User: The target is a bacterial DNA polymerase beta domain protein region.

Target sequence: MSVETRRLIAAITPILQRNRVVSAALFGSVARGEARPDSDLDLLVEFAPDVDLLDAAGLKLELEERLGRPVDLVSRRSLKPRLAPNILADCVPIL

Starting nanobody, numbered sequentially along the chain: QVQLQESGGGLVQAGGSLRLSCVASGRSISGDLMVWFRQAPGKERKFVAAILYRGTEYAESVKGRFTISRDNAKNTVHLQMNSLKPEDTAVYYCHSRDLVERESYWGKGTQVTVSS

Predicted starting complex, target first:
């Protein structure tokens, strides 16, 4: 795992925790070690049950403000069965 | 407690532009997720755009045509609406979400009517 990826994880972990994320994993190009510095950050997340769509939108925007790059949040609850194997195959747990 | 007042709605021809404003009072909204929703007659209230700090999100139906912005010095959020279409006709509501307390506040809405 690169120094840049470790720094990214350290930066976002407190934000995830205070936004009621129960578990999180990286996936996509960052998880595969193929990302450029401006690549989207893809996160698979599980929220506490009382988190709503506005809370989730707020988390996404807070992460983007902190990182200066696009963030794609995929909720584990809304993960489509057809896409799940590809996403789960890439996952690197971070929370 | 936050009170929100929208303005800038009206009747406009298709292809035209409007700029909505939402002025907040009671406390600063600079740390809130500020959101525009809209509700067409007989339809559910739908997300249009959101802003937190400098970050923005848009519904796909308005991307490239609408721009959300805010002026923290005036405690105000704006929605610049360009290339308006009849399907944009709705009451537009300003919404403030305190993400720490998880509290929501609504404005009373402003009507936008786009004629063909």
């Amino acid at each position: 795992m690169s120094v840049e990826t470790r720094r990214l994880i350290a930066a976002i972990t407190p934000i995830l925790q205070r936004n009621r994320v129960v578990s999180a994993a990286l996936f996509g190009s960052v998880a595969r070690g193929e990302a450029r510095p401006d690549s989207d950050l893809d996160l698979l997340v599980e929220f506490a049950p009382d988190v709503d769509l506005l809370d989730a939108a707020g988390l996404k925007l807070e992460l983007e403000e902190r990182l200066g790059r696009p963030v794609d949040l995929v909720s584990r609850r809304s993960l489509k069965p057809r896409l799940a194997p590809n996403i789960l195959a890439d996952c690197v747990p971070i929370l | 407690q936050v009170q929100l007042q929208e303005s800038g709605g009206g009747l406009v021809q298709a292809g035209g532009s409007l700029r909505l404003s939402c002025v907040a009072s009671g406390r600063s909204i600079s740390g809130d997720l500020m959101v525009w929703f809209r509700q067409a007659p007989g339809k559910e209230r739908k997300f249009v755009a959101a802003i937190l700090y400098r970050g923005t999100e848009y519904a796909e139906s308005v991307k490239g045509r609408f721009t959300i912005s805010r002026d923290n010095a005036k405690n105000t959020v704006h929605l610049q609406m360009n290339s308006l279409k009849p399907e944009d006709t709705a009451v537009y509501y300003c919404h403030s979400r305190d993400l720490v307390e998880r509290e929501s506040y609504w404005g009373k809405g402003t009507q936008v009517t786009v004629s063909s």

Advisor: All structures and binding effects here are computed estimates that only experiments could confirm.

User: What happens if the binder's valine 35 goes to leucine and threonine 56 to isoleucine?

Advisor: This mutant scores below the starting design. In CDR1, Leu35 packs against the target's Leu54, which valine only grazed, while CDR2 position 56 still just brushes the target's Leu61. However, the binder's Glu57 stops packing against target Lys60 and Leu61. That loss may outweigh the gain, though neither replacement is tested alone.

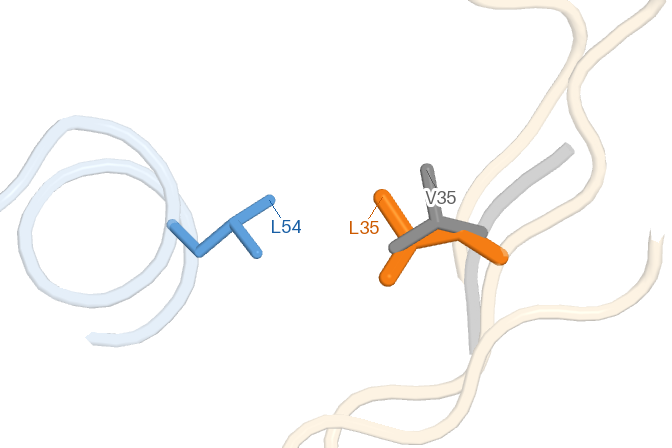
Valine 35 to leucine near target Leu54, with the old side chain gray, the new one orange and target residues blue. In every panel, a dashed line is a polar contact in that particular model; the text counts only contacts that most of the models share.

User: What about glutamate 57 to tyrosine?

Advisor: It underperforms the start in silico. This CDR2 glutamate forms a salt bridge with the target's Lys60 and packs against that lysine and Leu61, whereas tyrosine finds no lasting contact. The acid seems worth having despite the like charge of target Glu64 nearby.

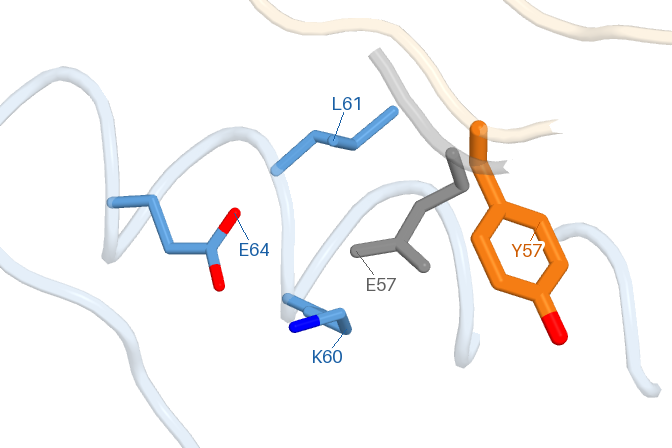
Glutamate 57 to tyrosine, with target Lys60, Leu61 and Glu64.

User: And leucine 33 to glycine?

Advisor: The mutant scores far below the start. Leu33 in CDR1 rests against the target's Leu54, and with glycine the complex cannot be placed reliably. Removing the side chain probably takes away a central hydrophobic contact.

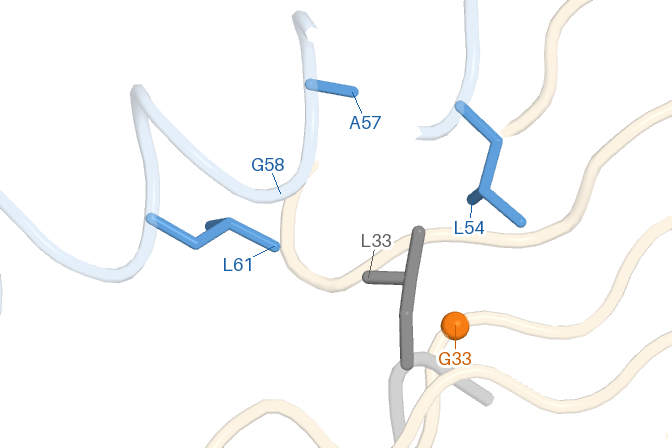
Leucine 33 to glycine, with target Leu54, Ala57, Gly58 and Leu61.

User: How does leucine 33 to isoleucine do?

Advisor: It also underperforms by a wide margin in silico. Isoleucine keeps the contact with target Leu54 and adds Ala57, but the binder's His95 loses its own packing on Leu54. Isoleucine branches closer to the backbone than leucine, so shape may matter here as well as hydrophobicity.

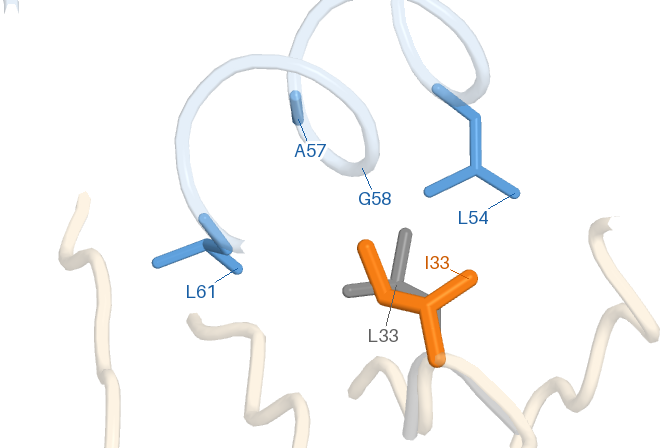
Leucine 33 to isoleucine, with target Leu54, Ala57, Gly58 and Leu61.

User: Suppose leucine 33 goes to alanine and arginine 102 to histidine.

Advisor: That pair scores far below the start, with no dependable binding pose. Arg102 in CDR3 makes salt bridges with the target's Asp50 and Asp55 and a hydrogen bond to the Asp50 backbone. Histidine is shorter and mostly neutral, and alanine offers target Leu54 little surface, so either could be responsible.

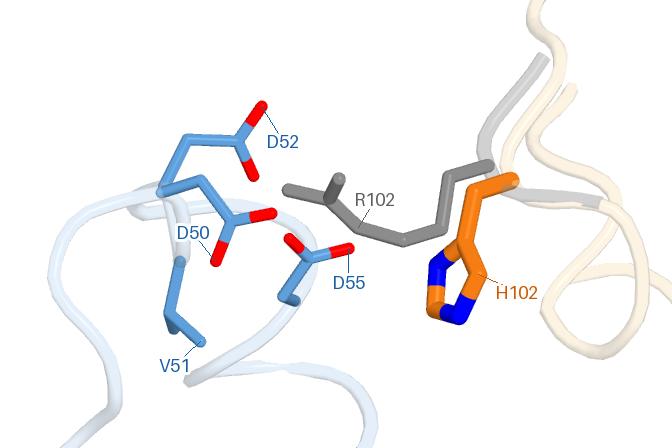
Arginine 102 to histidine, overlaid on the earlier design's pose, with target Asp50, Val51, Asp52 and Asp55.

User: What comes of the binder's arginine 54 to serine with glycine 55 to arginine?

Advisor: This mutant outperforms the start in silico and becomes the best design so far. Both CDR2 positions previously just skimmed the target. Now Ser54 hydrogen bonds to target Glu65 through both backbone and side chain, and Arg55 packs against target Leu61, Glu64 and Glu65. The binder's Glu57 gives up its packing on Lys60 and Leu61, but the closer fit around Glu65 appears to compensate. Both replacements carry forward.

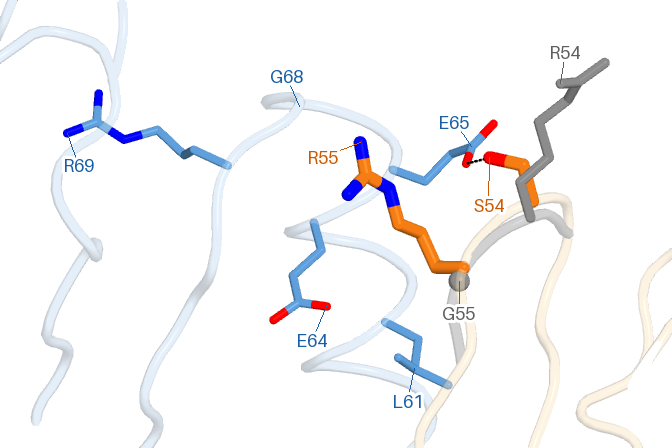
Arginine 54 to serine and glycine 55 to arginine, with target Leu61, Glu64, Glu65, Gly68 and Arg69.

User: From there, how about leucine 52 to tryptophan and arginine 97 to lysine?

Advisor: The result scores far below the best design so far, and its pose is uncertain. Leu52 in CDR2 lies against the target's helical Gly58, Leu61 and Glu62, where tryptophan may be too bulky. Arg97 in CDR3 forms salt bridges with target Asp52 and Asp55 and packs on Leu54. Lysine keeps the charge but lacks the broad guanidinium group. The two effects cannot be separated.

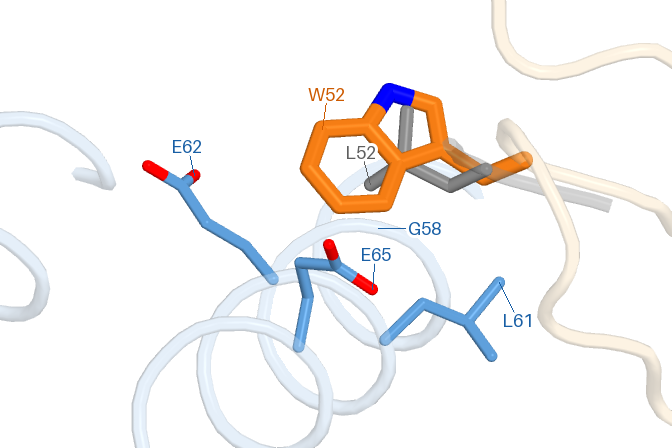
Leucine 52 to tryptophan, with target Gly58, Leu61, Glu62 and Glu65.

User: And leucine 52 to glycine?

Advisor: It underperforms the best design so far in silico. Leucine's packing across three target residues dwindles to a faint touch on Leu61, and the binder's Ser54 loses its backbone hydrogen bond to Glu65. Binder Leu33 now reaches target Gly58, and binder Arg55 bonds to the Gly68 backbone, but these gains apparently do not replace the leucine.

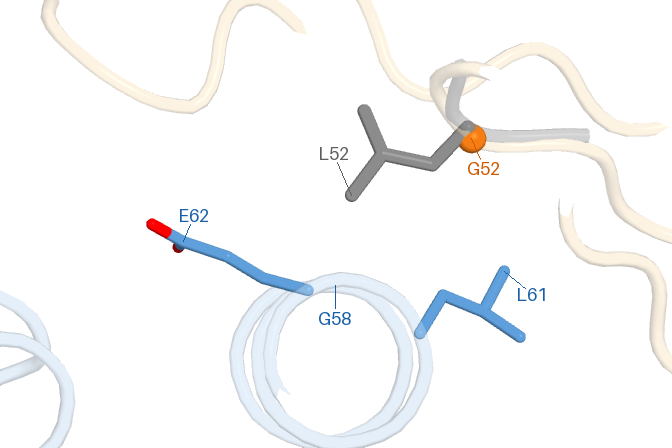
Leucine 52 to glycine, with target Gly58, Leu61 and Glu62.

User: What if tyrosine 53 goes to asparagine and serine 104 to leucine?

Advisor: Together they score far below the best design so far, leaving no trustworthy pose. Tyr53 in CDR2 packs against the target's Glu65, while Ser104 in CDR3 only grazes target Leu54. Losing the ring and adding bulk near Leu54 could both contribute.

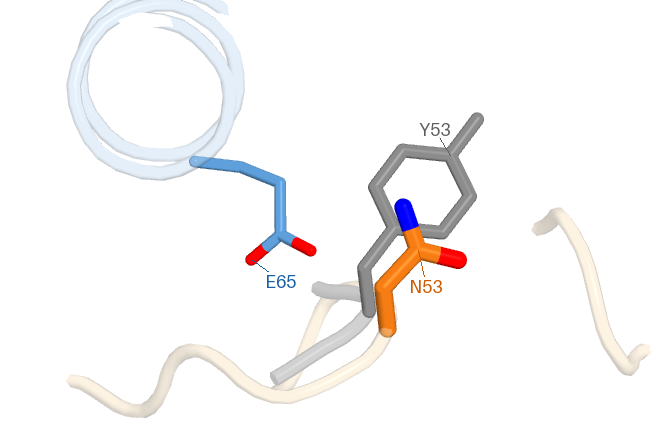
Tyrosine 53 to asparagine, with target Glu65.

User: How do leucine 52 to valine and serine 54 to valine fare?

Advisor: In silico, this mutant underperforms heavily, and the binder has no reliable placement. A shorter residue at 52 may not span the target's Gly58, Leu61 and Glu62, and valine at 54 has no hydroxyl to offer target Glu65. Either or both could explain the drop.

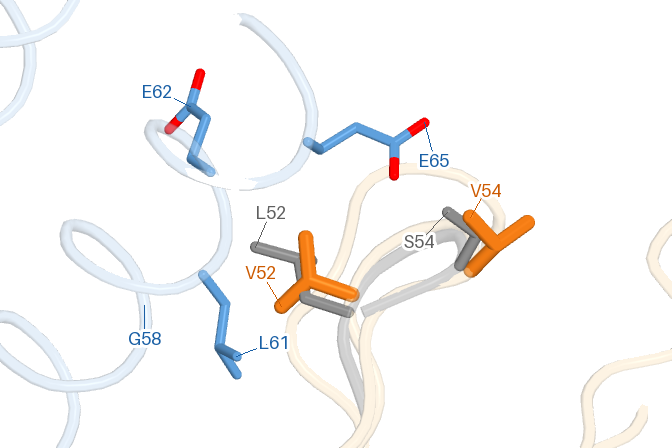
Leucine 52 to valine and serine 54 to valine, with target Gly58, Leu61, Glu62 and Glu65.

User: What does tyrosine 53 to asparagine do alone?

Advisor: It scores below the best design so far. Asparagine hardly reaches the target's Glu65, and a new salt bridge from binder Arg55 to target Glu64 does not make up the difference. The ring's broad surface seems useful. The drop is smaller than in the earlier pair, suggesting that Leu104 added harm there.

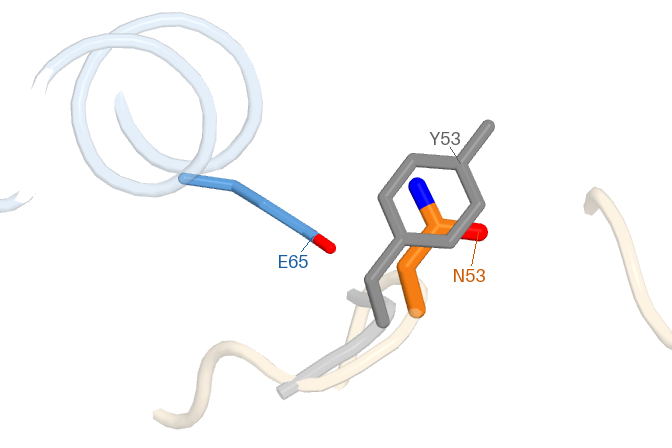
Tyrosine 53 to asparagine, with target Glu65.

User: What about leucine 33 to glutamine with leucine 99 to glutamate?

Advisor: This one scores far below the best design so far and yields no convincing pose. Glutamine puts a polar group where leucine met the target's Leu54. Leu99 in CDR3 packs on target Gly58, and a glutamate there might be repelled by nearby target Asp55 and Glu62. Neither effect is isolated.

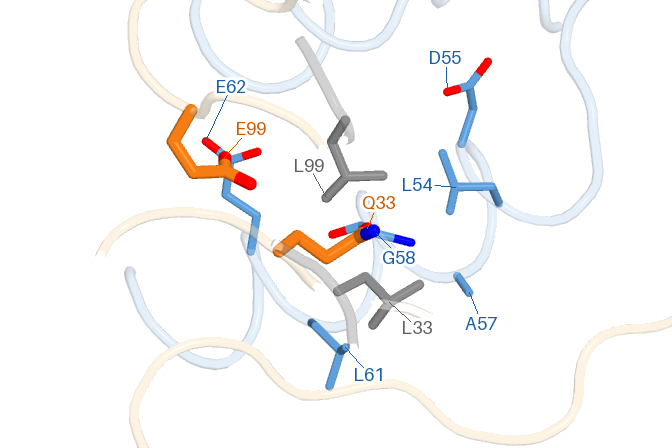
Leucine 33 to glutamine and leucine 99 to glutamate, with target Leu54, Asp55, Ala57, Gly58, Leu61 and Glu62.

User: And tyrosine 53 to phenylalanine with arginine 97 to serine?

Advisor: The mutant underperforms severely in silico, again without a credible pose. Phenylalanine keeps the ring that lay against target Glu65, but serine cannot reproduce arginine's salt bridges to target Asp52 and Asp55. That makes position 97 the likelier cause, though the pair does not prove it.

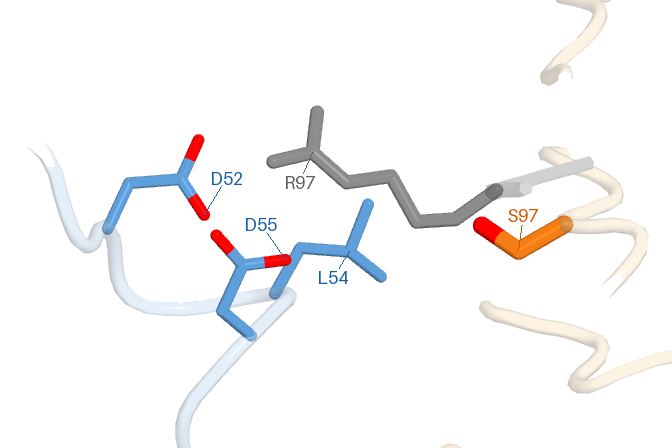
Arginine 97 to serine, with target Asp52, Leu54 and Asp55.

User: How does arginine 97 to glycine compare?

Advisor: It scores far below the best design so far. This replacement alone makes the pose unreliable. Glycine has nothing to offer the target's two aspartates or Leu54, and it may loosen CDR3, which supports reading Arg97 as an anchor.

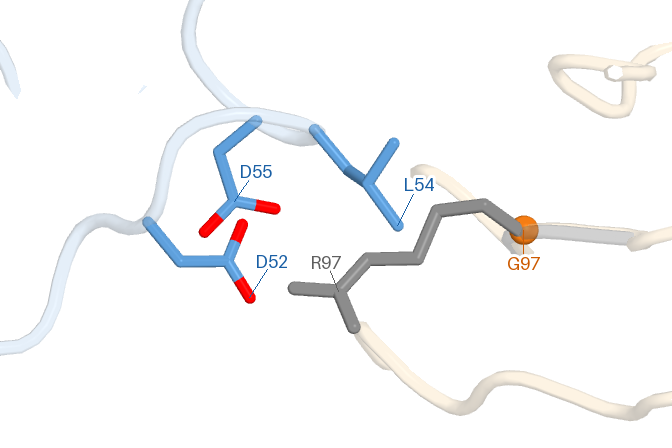
Arginine 97 to glycine, overlaid on the earlier design's pose, with target Asp52, Leu54 and Asp55.

User: What happens with the binder's serine 54 to leucine?

Advisor: It underperforms the best design so far in silico. Both hydrogen bonds to the target's Glu65 disappear, leaving only a glancing contact. A small hydrogen bond donor seems to suit that carboxylate better than a larger, nonpolar group.

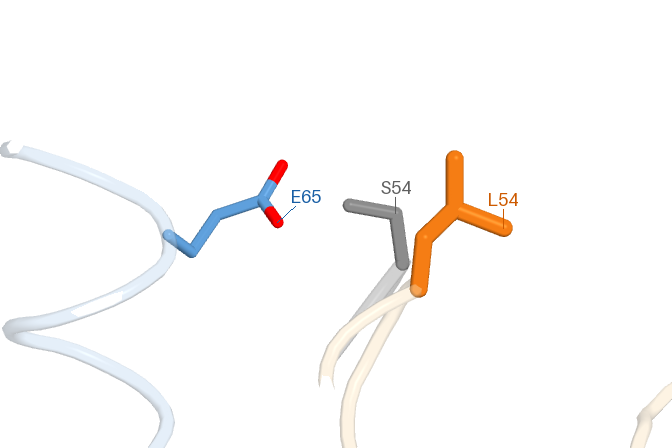
Serine 54 to leucine, with target Glu65.

User: And the binder's arginine 55 to alanine?

Advisor: This mutant scores above the best design so far and takes its place. Alanine drops the contact with target Glu64 but still packs on Leu61 and Glu65, and its backbone gains a hydrogen bond to Glu65. The binder's Arg102 also gains packing against target Asp55. Arginine's charge is evidently unnecessary at 55, and a methyl group may let the loop settle more snugly.

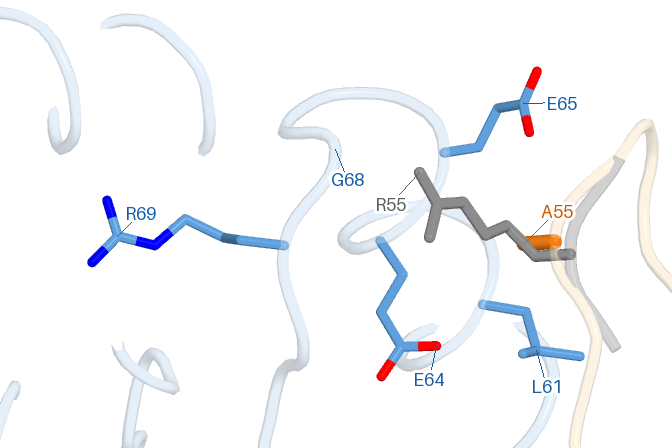
Arginine 55 to alanine, with target Leu61, Glu64, Glu65, Gly68 and Arg69.

User: What about leucine 99 to arginine?

Advisor: It outperforms the Ala55 design in silico, becoming the best design so far. Leucine packed only on the target's Gly58. Arginine keeps that contact, packs on and forms a salt bridge with Glu62, and hydrogen bonds to Asn19 and the Gly58 backbone. The binder's Arg102 loses packing on target Asp50 and Asp55 but retains its salt bridges. A long, positive side chain appears well matched to this polar, acidic patch.

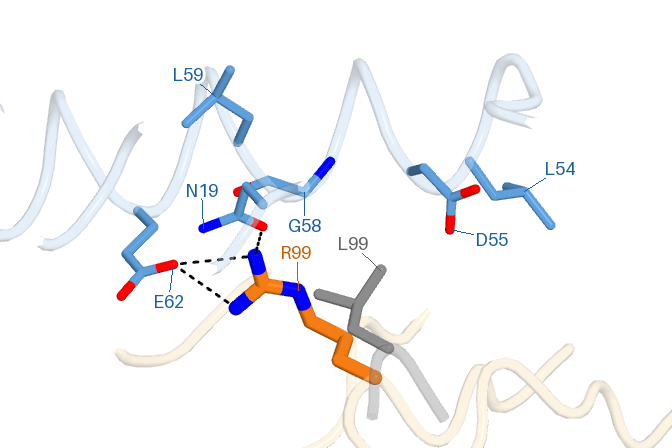
Leucine 99 to arginine, with target Asn19, Leu54, Asp55, Gly58, Leu59 and Glu62.

User: Suppose leucine 33 goes to phenylalanine and serine 104 to threonine.

Advisor: That mutant scores far below the best design so far. Phe33 spreads over target Leu54, Ala57, Gly58 and Leu61, and binder Phe37 gains contact with Leu54, while Thr104 makes no lasting contact. But three binder residues lose interactions: Leu52 its packing on Gly58, His95 its packing on Leu54, and Arg99 its hydrogen bond to the Gly58 backbone. The ring may displace its neighbors, although threonine could share the blame.

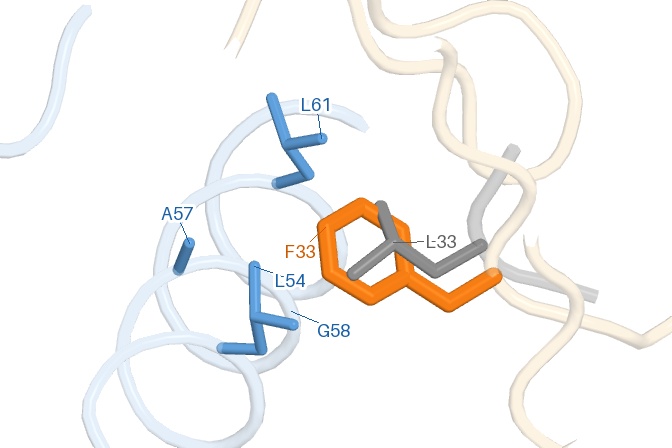
Leucine 33 to phenylalanine, with target Leu54, Ala57, Gly58 and Leu61.

User: And histidine 95 to methionine?

Advisor: It scores about level with the best design so far, so histidine stays. Both side chains pack against the target's Leu54 from CDR3, suggesting that this position needs contact surface more than histidine's particular chemistry.

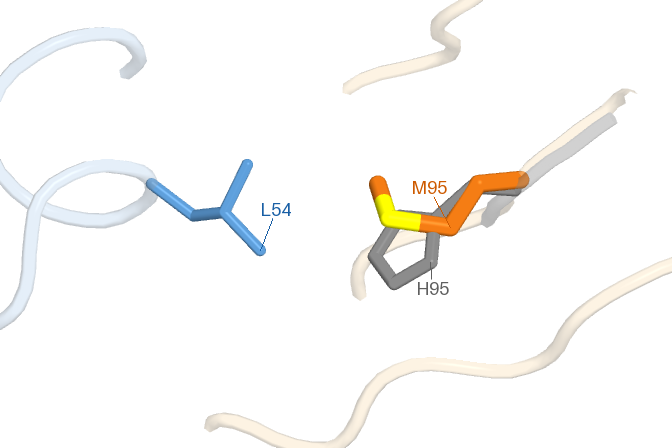
Histidine 95 to methionine, with target Leu54.

User: Which design is best overall, and what does this target want?

Advisor: The best carries arginine 54 to serine, glycine 55 to alanine and leucine 99 to arginine. It scores far above the start, and its interface is predicted with confidence.

Final sequence: QVQLQESGGGLVQAGGSLRLSCVASGRSISGDLMVWFRQAPGKERKFVAAILYSATEYAESVKGRFTISRDNAKNTVHLQMNSLKPEDTAVYYCHSRDRVERESYWGKGTQVTVSS

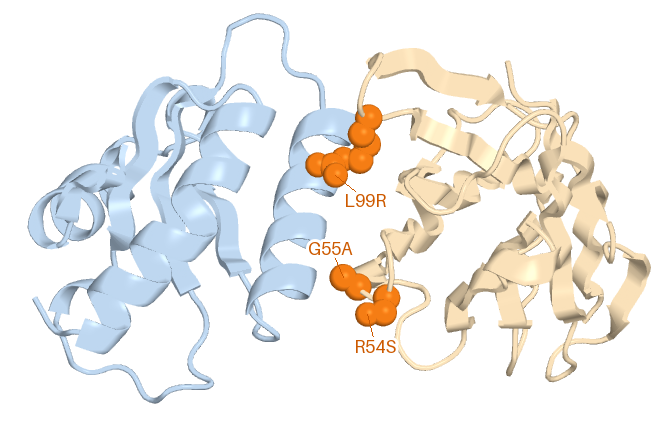
The final complex, with the target pale blue, the binder pale orange and side chains that differ from the start as orange spheres.

The predictions favor closely fitted packing on the target's helix from Leu54 to Glu65. That means leucine at binder position 33 and histidine or methionine at 95 against target Leu54, with another leucine at 52 over target Gly58, Leu61 and Glu62. Around target Glu65, they favor the binder's Tyr53 for packing and small residues, Ser54 and Ala55, for hydrogen bonds.

They also favor complementary charges: binder Arg97 for target Asp52 and Asp55, Arg99 for Glu62 and polar Asn19, Arg102 for Asp50 and Asp55, and Glu57 for Lys60. On the binder, they argue against changing the size or branching of Leu33, trimming Leu52 or Tyr53, putting a nonpolar side chain at 54, or giving up the salt bridges, especially those of Arg97.